# An antibody Fv against a polyketide cyclase/dehydrase/lipid transport protein

The target, an Alteromonadales polyketide cyclase/dehydrase/lipid transport protein: MEFSIVSSISNNSLRFSSLEPEYVTVDLSGVVSASVRVCTYTDENGISNWLNKLASFSKPWKSVIEWQSLESQFSISATCSSLGEVRLSFQLSDMHGHPEEWHVTSSILTDFGQLPVLAKQAERFFNHART

The starting Fv, numbered sequentially along each chain: VH: QVQLQESGPGLVAPSQSLSITCTVSGFSLTRYSVNWVRQPPGKGLEWLGMIKPNGSKIYNSALKSRLSISKDNSKSQVFLKMNSLHTDDTARYYCARSDSSVIVYWGQGTTVTVSS VL: DIVLTQSPASLSASVGETVTITCRASGNIREFLAWYQQKQGKSPQLLVYYADDLEDGVPSRFSGSGSGTQYSLKINSLQPDDFGSYYCQHFLNTSTFGGGTKLEIK

In silico complex, binder last:
């Protein structure tokens, strides 16, 4: 079981998989590849709720809408242009406090019209895998 | 400055294939989708399809069996091919850039006449 | 597939009048609707997107409205430059144009 956000302009993607009670694996794929196990403790449906919020707008919004994991392995924000270009800006990071600590910052574009589909897919992943 | 310019054959015989080239400037085909739209003389606009930056394509379902859209990112060119032409395919053919599915920039169009 | 029905198909009006053109969708299109103007011999130009958002450079006498399946373009105080054809378009995933409305000088 997995959920993916695929770029509208490239083959770049964010993939969510291996759901556990307090963890989810997040993979960036495409030109850059990175993988991190993200702690979702205190907000296990946070990613799904964040997508549902994005999908609730009837027209492109003007604010920055964010979510961040407890241990900061994953943070993501969404902005939307007046024409409906959605920019998902995110950071993956791991090994905090270790000499080999790493950070990857990138963006994936999607379309305002795709948000309801993405939100539904995320809801199925986060709810189904926890049955 | 965003520009799109269509170049086509002008006159084509029935049953043959139509090939039109859209040359773009002022933007990258790896960033924006390009649409094809046609307009028969004195008639309305008909969307034919589009090619997305990642190369995926969506076609008008009524014409899908006869249409092919492709591109060459390095040459800044988008191609429309239509097979099995009928005289009803006589039209002005436009290429147009969309910003997140909203068509904003249009070429001037090229007229294709299908006649024996 | 969504079908867009524009009305009227043609309309005669005088400079200074206010006109309204309508676009009805065969199903709920969630305000994914744009309006285009096409002057004779020219390419279409975007006027309105997301039902009521005016494109930069379009005069404020143009306005769009509607939701669900019913949409309208209103032109206040017609100018000579406003005569031509108008098209609505649905733009979610695939695209569909309405049949057009020809606006002529009376």
């Amino acid at each position: 079981m997995e959920f993916s956000i695929v770029s509208s302009i490239s083959n770049n993607s964010l993939r969510f998989s291996s759901l556990e009670p307090e963890y989810v694996t997040v993979d960036l794929s495409g030109v850059v590849s990175a993988s991190v196990r993200v702690c979702t403790y205190t907000d296990e449906n946070g990613i799904s709720n964040w997508l549902n919020k994005l999908a609730s707008f009837s027209k492109p919004w003007k604010s920055v809408i964010e979510w961040q994991s407890l241990e900061s392995q994953f943070s993501i924000s969404a902005t939307c242009s007046s024409l409906g270009e959605v920019r998902l800006s995110f950071q993956l990071s791991d090994m905090h406090g270790h000499p080999e600590e790493w950070h990857v910052t990138s963006s994936i574009l999607t379309d305002f019209g795709q948000l309801p589909v993405l939100a539904k897919q995320a809801e199925r992943f986060f709810n189904h895998a926890r049955t | 400055q965003v520009q799109l310019q269509e170049s086509g054959p002008g006159l084509v015989a029935p049953s043959q294939s139509l090939s039109i080239t859209c040359t773009v400037s002022g933007f990258s085909l790896t960033r924006y989708s390009v649409n094809w739209v046609r307009q028969p003389p004195g008639k309305g606009l008909e969307w034919l399809g589009m090619i997305k930056p990642n190369g995926s394509k969506i076609y008008n379902s009524a014409l899908k069996s006869r249409l092919s859209i492709s591109k060459d990112n390095s040459k800044s060119q988008v191609f429309l091919k239509m097979n099995s032409l009928h005289t009803d395919d006589t039209a002005r053919y436009y290429c147009a850039r969309s910003d997140s599915s909203v068509i904003v920039y249009w070429g001037q169009g090229t007229t294709v006449t299908v006649s024996s | 597939d969504i079908v867009l029905t524009q009305s009227p198909a043609s309309l005669s009006a005088s400079v200074g009048e206010t006109v309204t053109i309508t676009c009805r969708a065969s199903g709920n299109i969630r305000e994914f609707l744009a309006w285009y103007q096409q002057k004779q011999g020219k390419s279409p130009q975007l006027l309105v997107y997301y039902a009521d958002d005016l494109e930069d450079g379009v005069p404020s006498r143009f306005s769009g409205s509607g939701s669900g399946t019913q949409y309208s373009l209103k032109i206040n105080s017609l100018q000579p430059d406003d005569f031509g054809s108008y098209y609505c378009q649905h733009f979610l995933n695939t695209s569909t144009f309405g049949g057009g409305t020809k606006l002529e000088i009376k």

Every structure and binding effect here is computed, not measured.

## VH against the target's loops and strands

The first candidate is VH N54Q, in CDR-H2, where asparagine grazes target S7, S8 and I9. The mutation is predicted to compromise affinity severely. No reliable pose emerges, and such light contacts do not explain why one extra methylene costs so much.

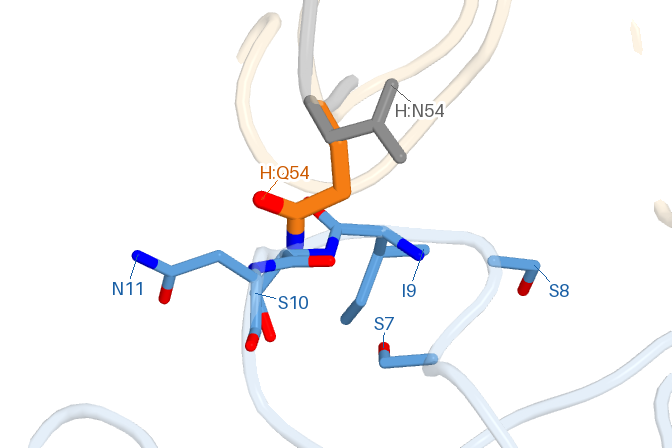
VH N54Q overlaid on the earlier pose near target S7–N11, with the old side chain gray, the new one orange and target residues blue. Throughout, dashed lines are the polar contacts of just the one model drawn; the text counts only contacts that most of the models share.

Next, VH I58T is paired with VH S100F. I58, in CDR-H2, has no steady target contact, while S100, in CDR-H3, packs against target G84 and E85 and hydrogen-bonds to D111 and the G84 backbone. The pair is predicted to fall far below the running best. Its placement is uncertain; phenylalanine may crowd the strands, but the two effects cannot be separated.

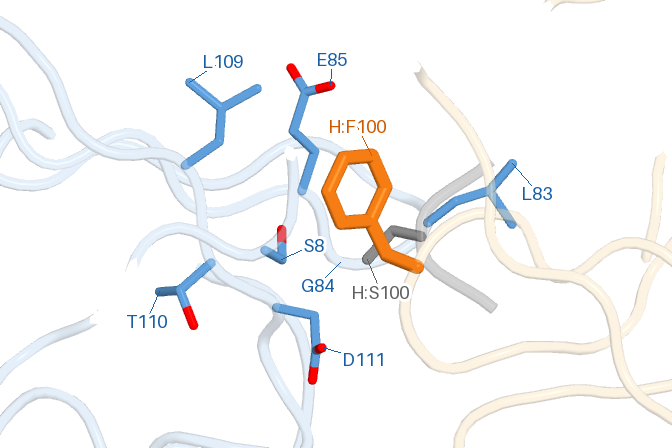
VH S100F beside target G84, E85 and D111.

VH N54K replaces the asparagine that skims target S7–I9. The computed verdict is a gain, making this the running best. Lysine packs along target S8, I9 and S10 and hydrogen-bonds to the S7 and S10 backbone, although VL L92 loses its packing on target G113 and VL N93 its hydrogen bond to Q114. Since glutamine fares badly, lysine's particular reach and charged amine probably matter.

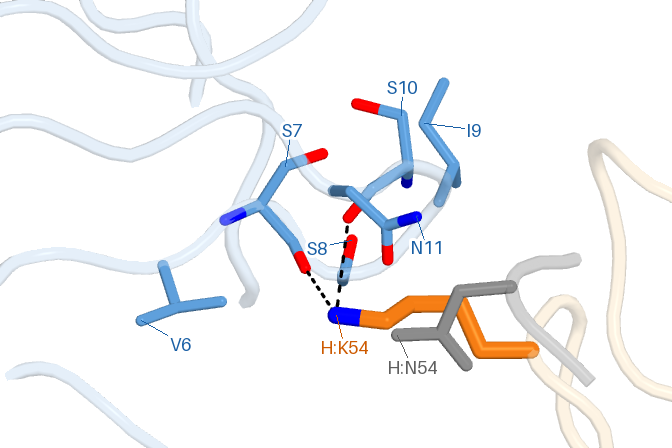
VH N54K beside target V6–N11.

## CDR-L1 and the target helix

VL R30M comes with VL F32L. R30 brushes target S58, G113 and P116, and F32 rests on F112 and G113. The variant is predicted to bind far worse. It has no dependable pose; losing a flat ring against the helix could hurt, but so could losing the arginine.

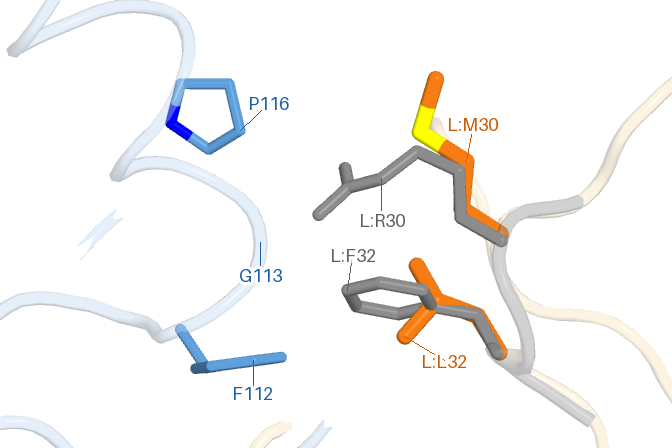
VL R30M and F32L overlaid on the earlier pose near target F112, G113 and P116.

VL R30Y changes only the lightly touching arginine. Under this replacement, predicted binding is much worse. The model cannot place the Fv confidently, so R30 seems to matter more than its contacts suggest.

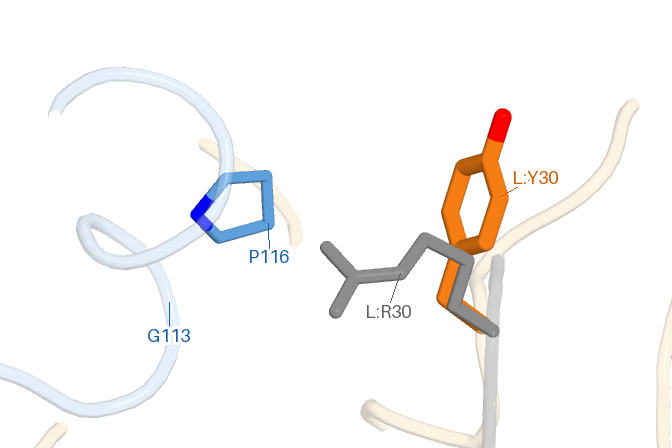
VL R30Y overlaid on the earlier pose near target G113 and P116.

VL R30L puts an aliphatic side chain at the same edge of the helix. It is predicted to weaken affinity sharply. Again no clear pose forms. Every replacement tried here removes a positive charge, a possible common cause, although R30 has no salt bridge to the target.

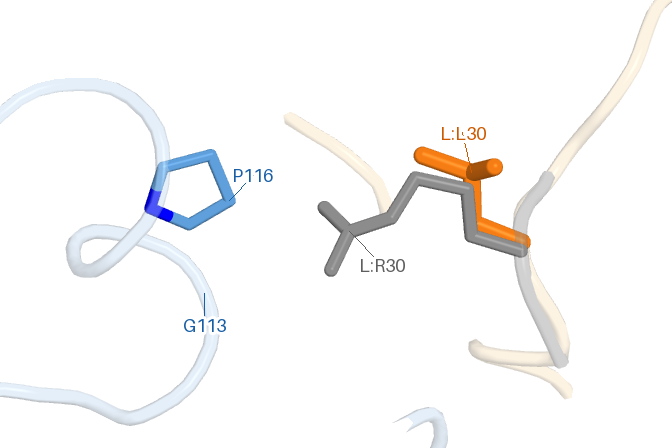
VL R30L overlaid on the earlier pose near target G113 and P116.

## Around target E85, Q114 and L83

VH R31Y, in CDR-H1, replaces the arginine that forms a salt bridge with target E85. In the prediction, it trails the running best by a wide margin. The pose is unresolved, plausibly because neutral tyrosine cannot supply that charge pairing.

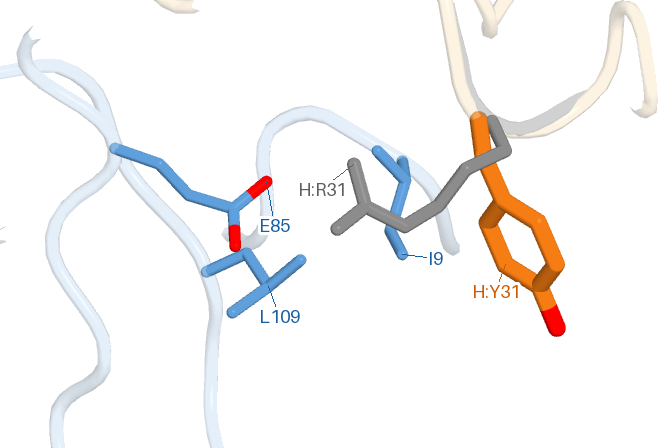
VH R31Y overlaid on the earlier pose near target I9, E85 and L109.

VL N93L alters a CDR-L3 residue that now only grazes target Q114. The computed result is a large loss. Leucine finds no steady contact, VH S100 loses its hydrogen bond to target D111, and VL Y49 stops packing against S82. These distant changes suggest a shift across the interface.

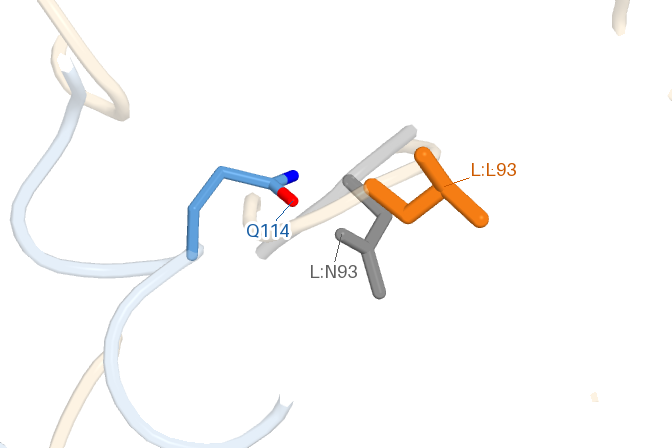
VL N93L near target Q114.

VH V102P changes a CDR-H3 valine that packs against target L83. This variant is expected to bind much more weakly. No trustworthy pose results; proline may bend the loop or cover the leucine less well.

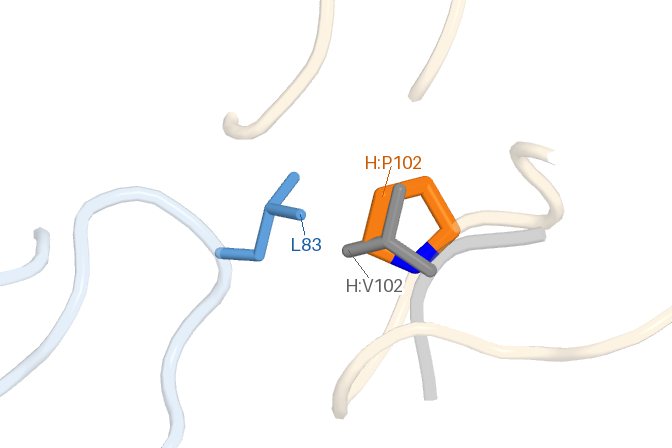
VH V102P overlaid on the earlier pose near target L83.

## VL against the target's S82–L83 loop

VL Y49H replaces a framework tyrosine lying against target S82 and L83. Predicted binding is better, and the candidate becomes the running best. Histidine keeps that packing and adds a hydrogen bond to the S82 backbone, so its smaller ring probably brings a polar atom to a useful spot.

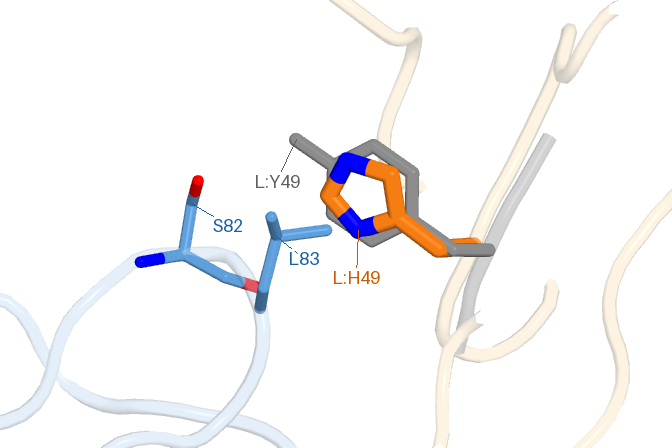
VL Y49H beside target S82 and L83.

VL F32Y is combined with VL Y50G. F32 lies on target F112 and G113; Y50, in CDR-L2, packs against K59, P60, L83, G84 and F112 and hydrogen-bonds to the L83 backbone. Together they are predicted to cut affinity steeply. The pose is uncertain. Removing the well-connected Y50 side chain is the likelier cause, though neither replacement is tested alone.

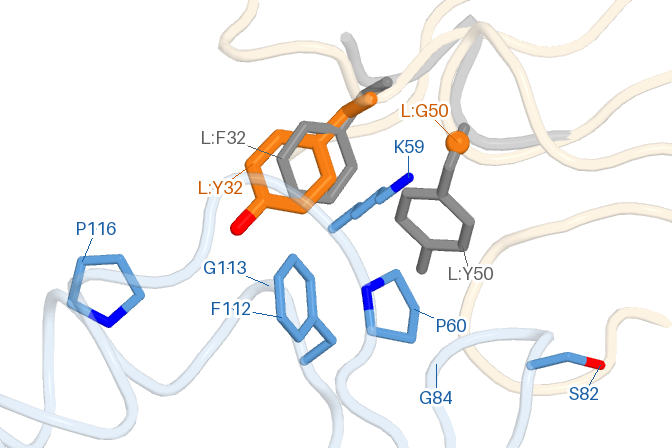
VL F32Y and Y50G near target K59, P60, G84, F112 and G113.

VL H49W enlarges the ring that packs against target S82 and L83 and bonds to the S82 backbone. It is predicted to underperform the running best badly. No convincing pose appears, perhaps because a site that accepts tyrosine and histidine lacks room for a double ring.

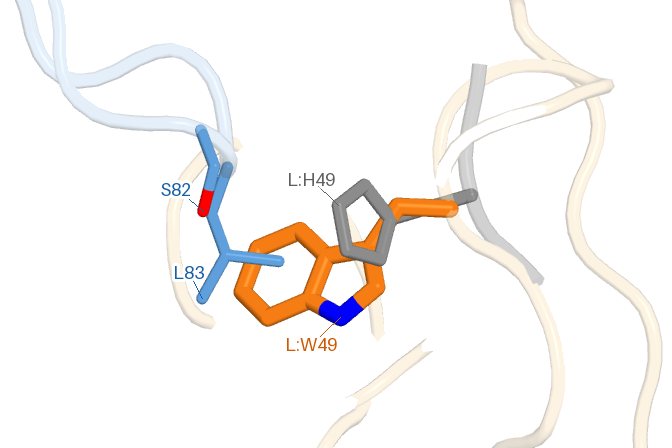
VL H49W overlaid on the earlier pose near target S82 and L83.

VL Y50D puts an acid in place of the tyrosine spanning target K59, P60, L83, G84 and F112. The modelled verdict is a heavy loss. The Fv has no settled placement, and any attraction to K59 apparently cannot replace the ring's packing.

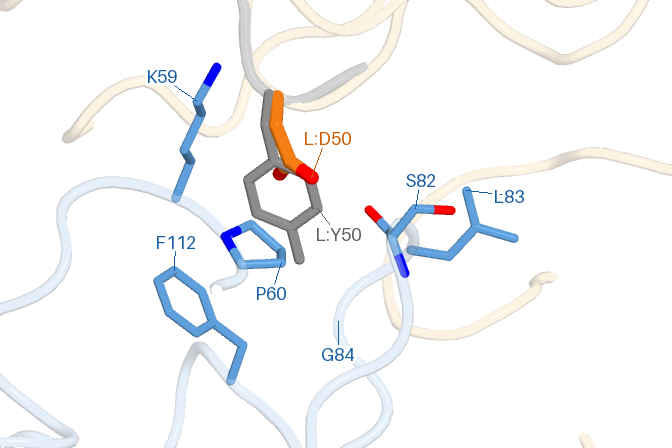
VL Y50D overlaid on the earlier pose near target K59, P60, L83 and F112.

VL Y50K gives that same tyrosine position a long, basic side chain. The variant is predicted to bind far less well. Its pose is also unresolved. With both charges faring poorly, the likely requirement is tyrosine's broad ring, perhaps with its hydrogen bond.

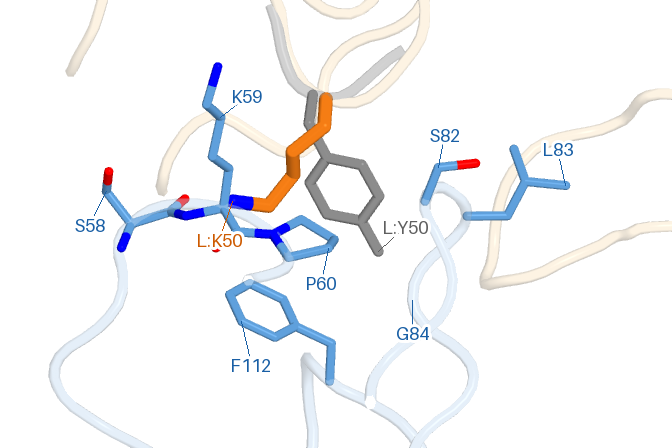
VL Y50K overlaid on the earlier pose near target K59, P60, L83 and F112.

## CDR-H3 and the surrounding contacts

VH S100P is paired with VL E31T. In the running best, S100 packs against target G84 and hydrogen-bonds to D111 and the backbone of G84 and E85, while E31, in CDR-L1, just reaches target S58. With both replacements, predicted binding improves, and the pair is carried forward.

P100 packs against target G84, E85 and D111, and VH S101 takes up a hydrogen bond to D111. T31 packs against target S58 and bonds to its backbone. VH D99 also comes close to the like charge of target E85. Proline may stiffen the loop and threonine may fit more snugly, but neither can be credited alone.

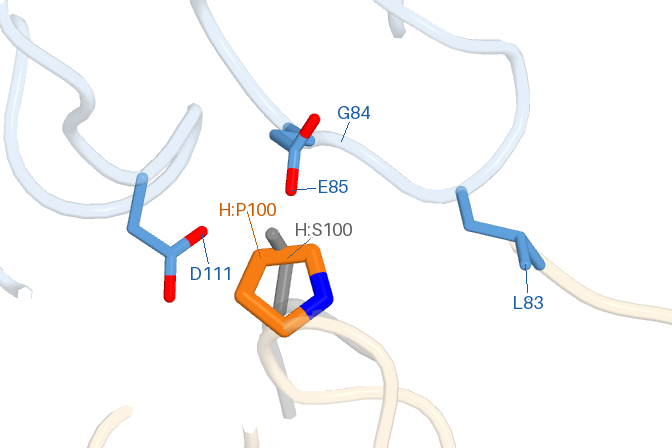
VH S100P beside target L83, G84, E85 and D111.

VH K54D comes with the reversion VL H49Y. K54 packs along target S8–S10 and bonds to the S7 and S10 backbone; H49 here packs against S82 and L83. The combination is predicted to reduce affinity greatly. Tyrosine keeps its packing, whereas aspartate loses the hydrogen bonds and merely skims S8 and I9. That points toward position 54, although undoing Y49H may contribute.

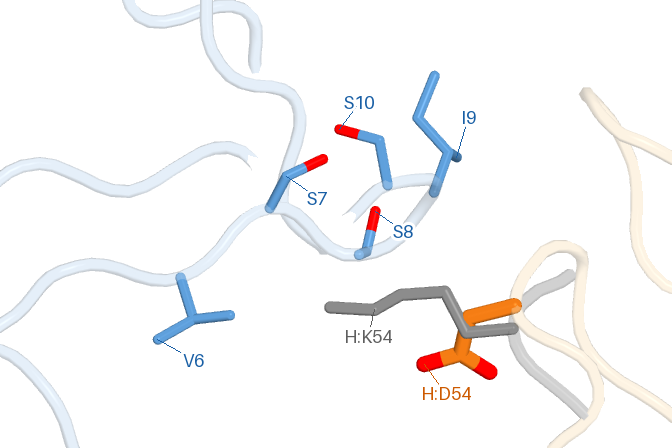
VH K54D beside target V6–S10.

VH D99P replaces the CDR-H3 aspartate that packs against target L83 and sits near E85. It is predicted to underperform the running best. Proline hardly reaches L83, and VL N93 loses the hydrogen bond it had regained with target Q114. Those losses seem to outweigh any relief from charge repulsion.

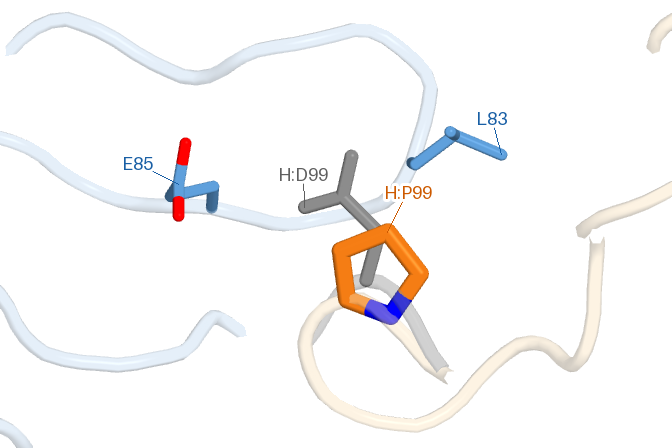
VH D99P near target L83 and E85.

## What this target wants from a binder

The best design carries VH N54K and S100P with VL E31T and Y49H. It is predicted to bind far better than the start, with a confidently modelled interface.

Its sequence: VH: QVQLQESGPGLVAPSQSLSITCTVSGFSLTRYSVNWVRQPPGKGLEWLGMIKPKGSKIYNSALKSRLSISKDNSKSQVFLKMNSLHTDDTARYYCARSDPSVIVYWGQGTTVTVSS VL: DIVLTQSPASLSASVGETVTITCRASGNIRTFLAWYQQKQGKSPQLLVHYADDLEDGVPSRFSGSGSGTQYSLKINSLQPDDFGSYYCQHFLNTSTFGGGTKLEIK

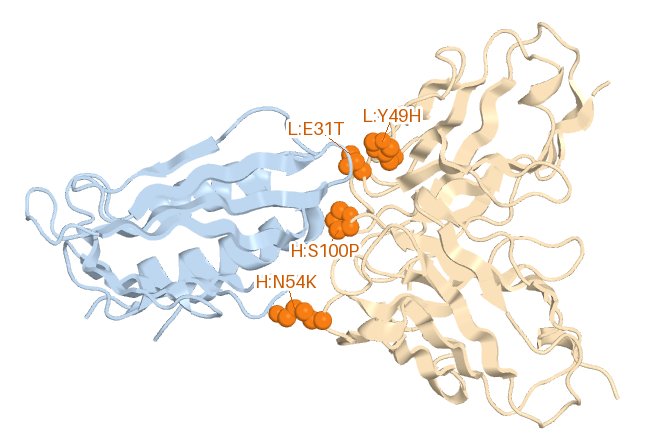
The final complex, with the target pale blue, the binder pale orange and side chains that differ from the start as orange spheres.

The predictions favor enclosing target L83 with VH D99, V102 and V104, a compact polar ring at VL 49 and tyrosine at VL 50. Along the target's helix, they favor keeping VL F32 against F112 and G113, L92 against G113, and polar N93 beside Q114.

The modelled interface pairs VH R31 with target E85, and VL D52 and D53 with target K59. Exposed target backbone appears to reward well-placed hydrogen bonding: lysine at VH 54 for the S7–S10 loop, and threonine at VL 31 for S58. The latter is supported only together with proline at VH 100.

The predictions argue against replacing VL R30 or VH R31 with hydrophobic residues, putting tryptophan at VL 49, charging VL 50, or introducing proline at VH 99 or 102. They also counsel care with residues that hardly touch the target, since changing VL R30 or N93 carries a large computed cost.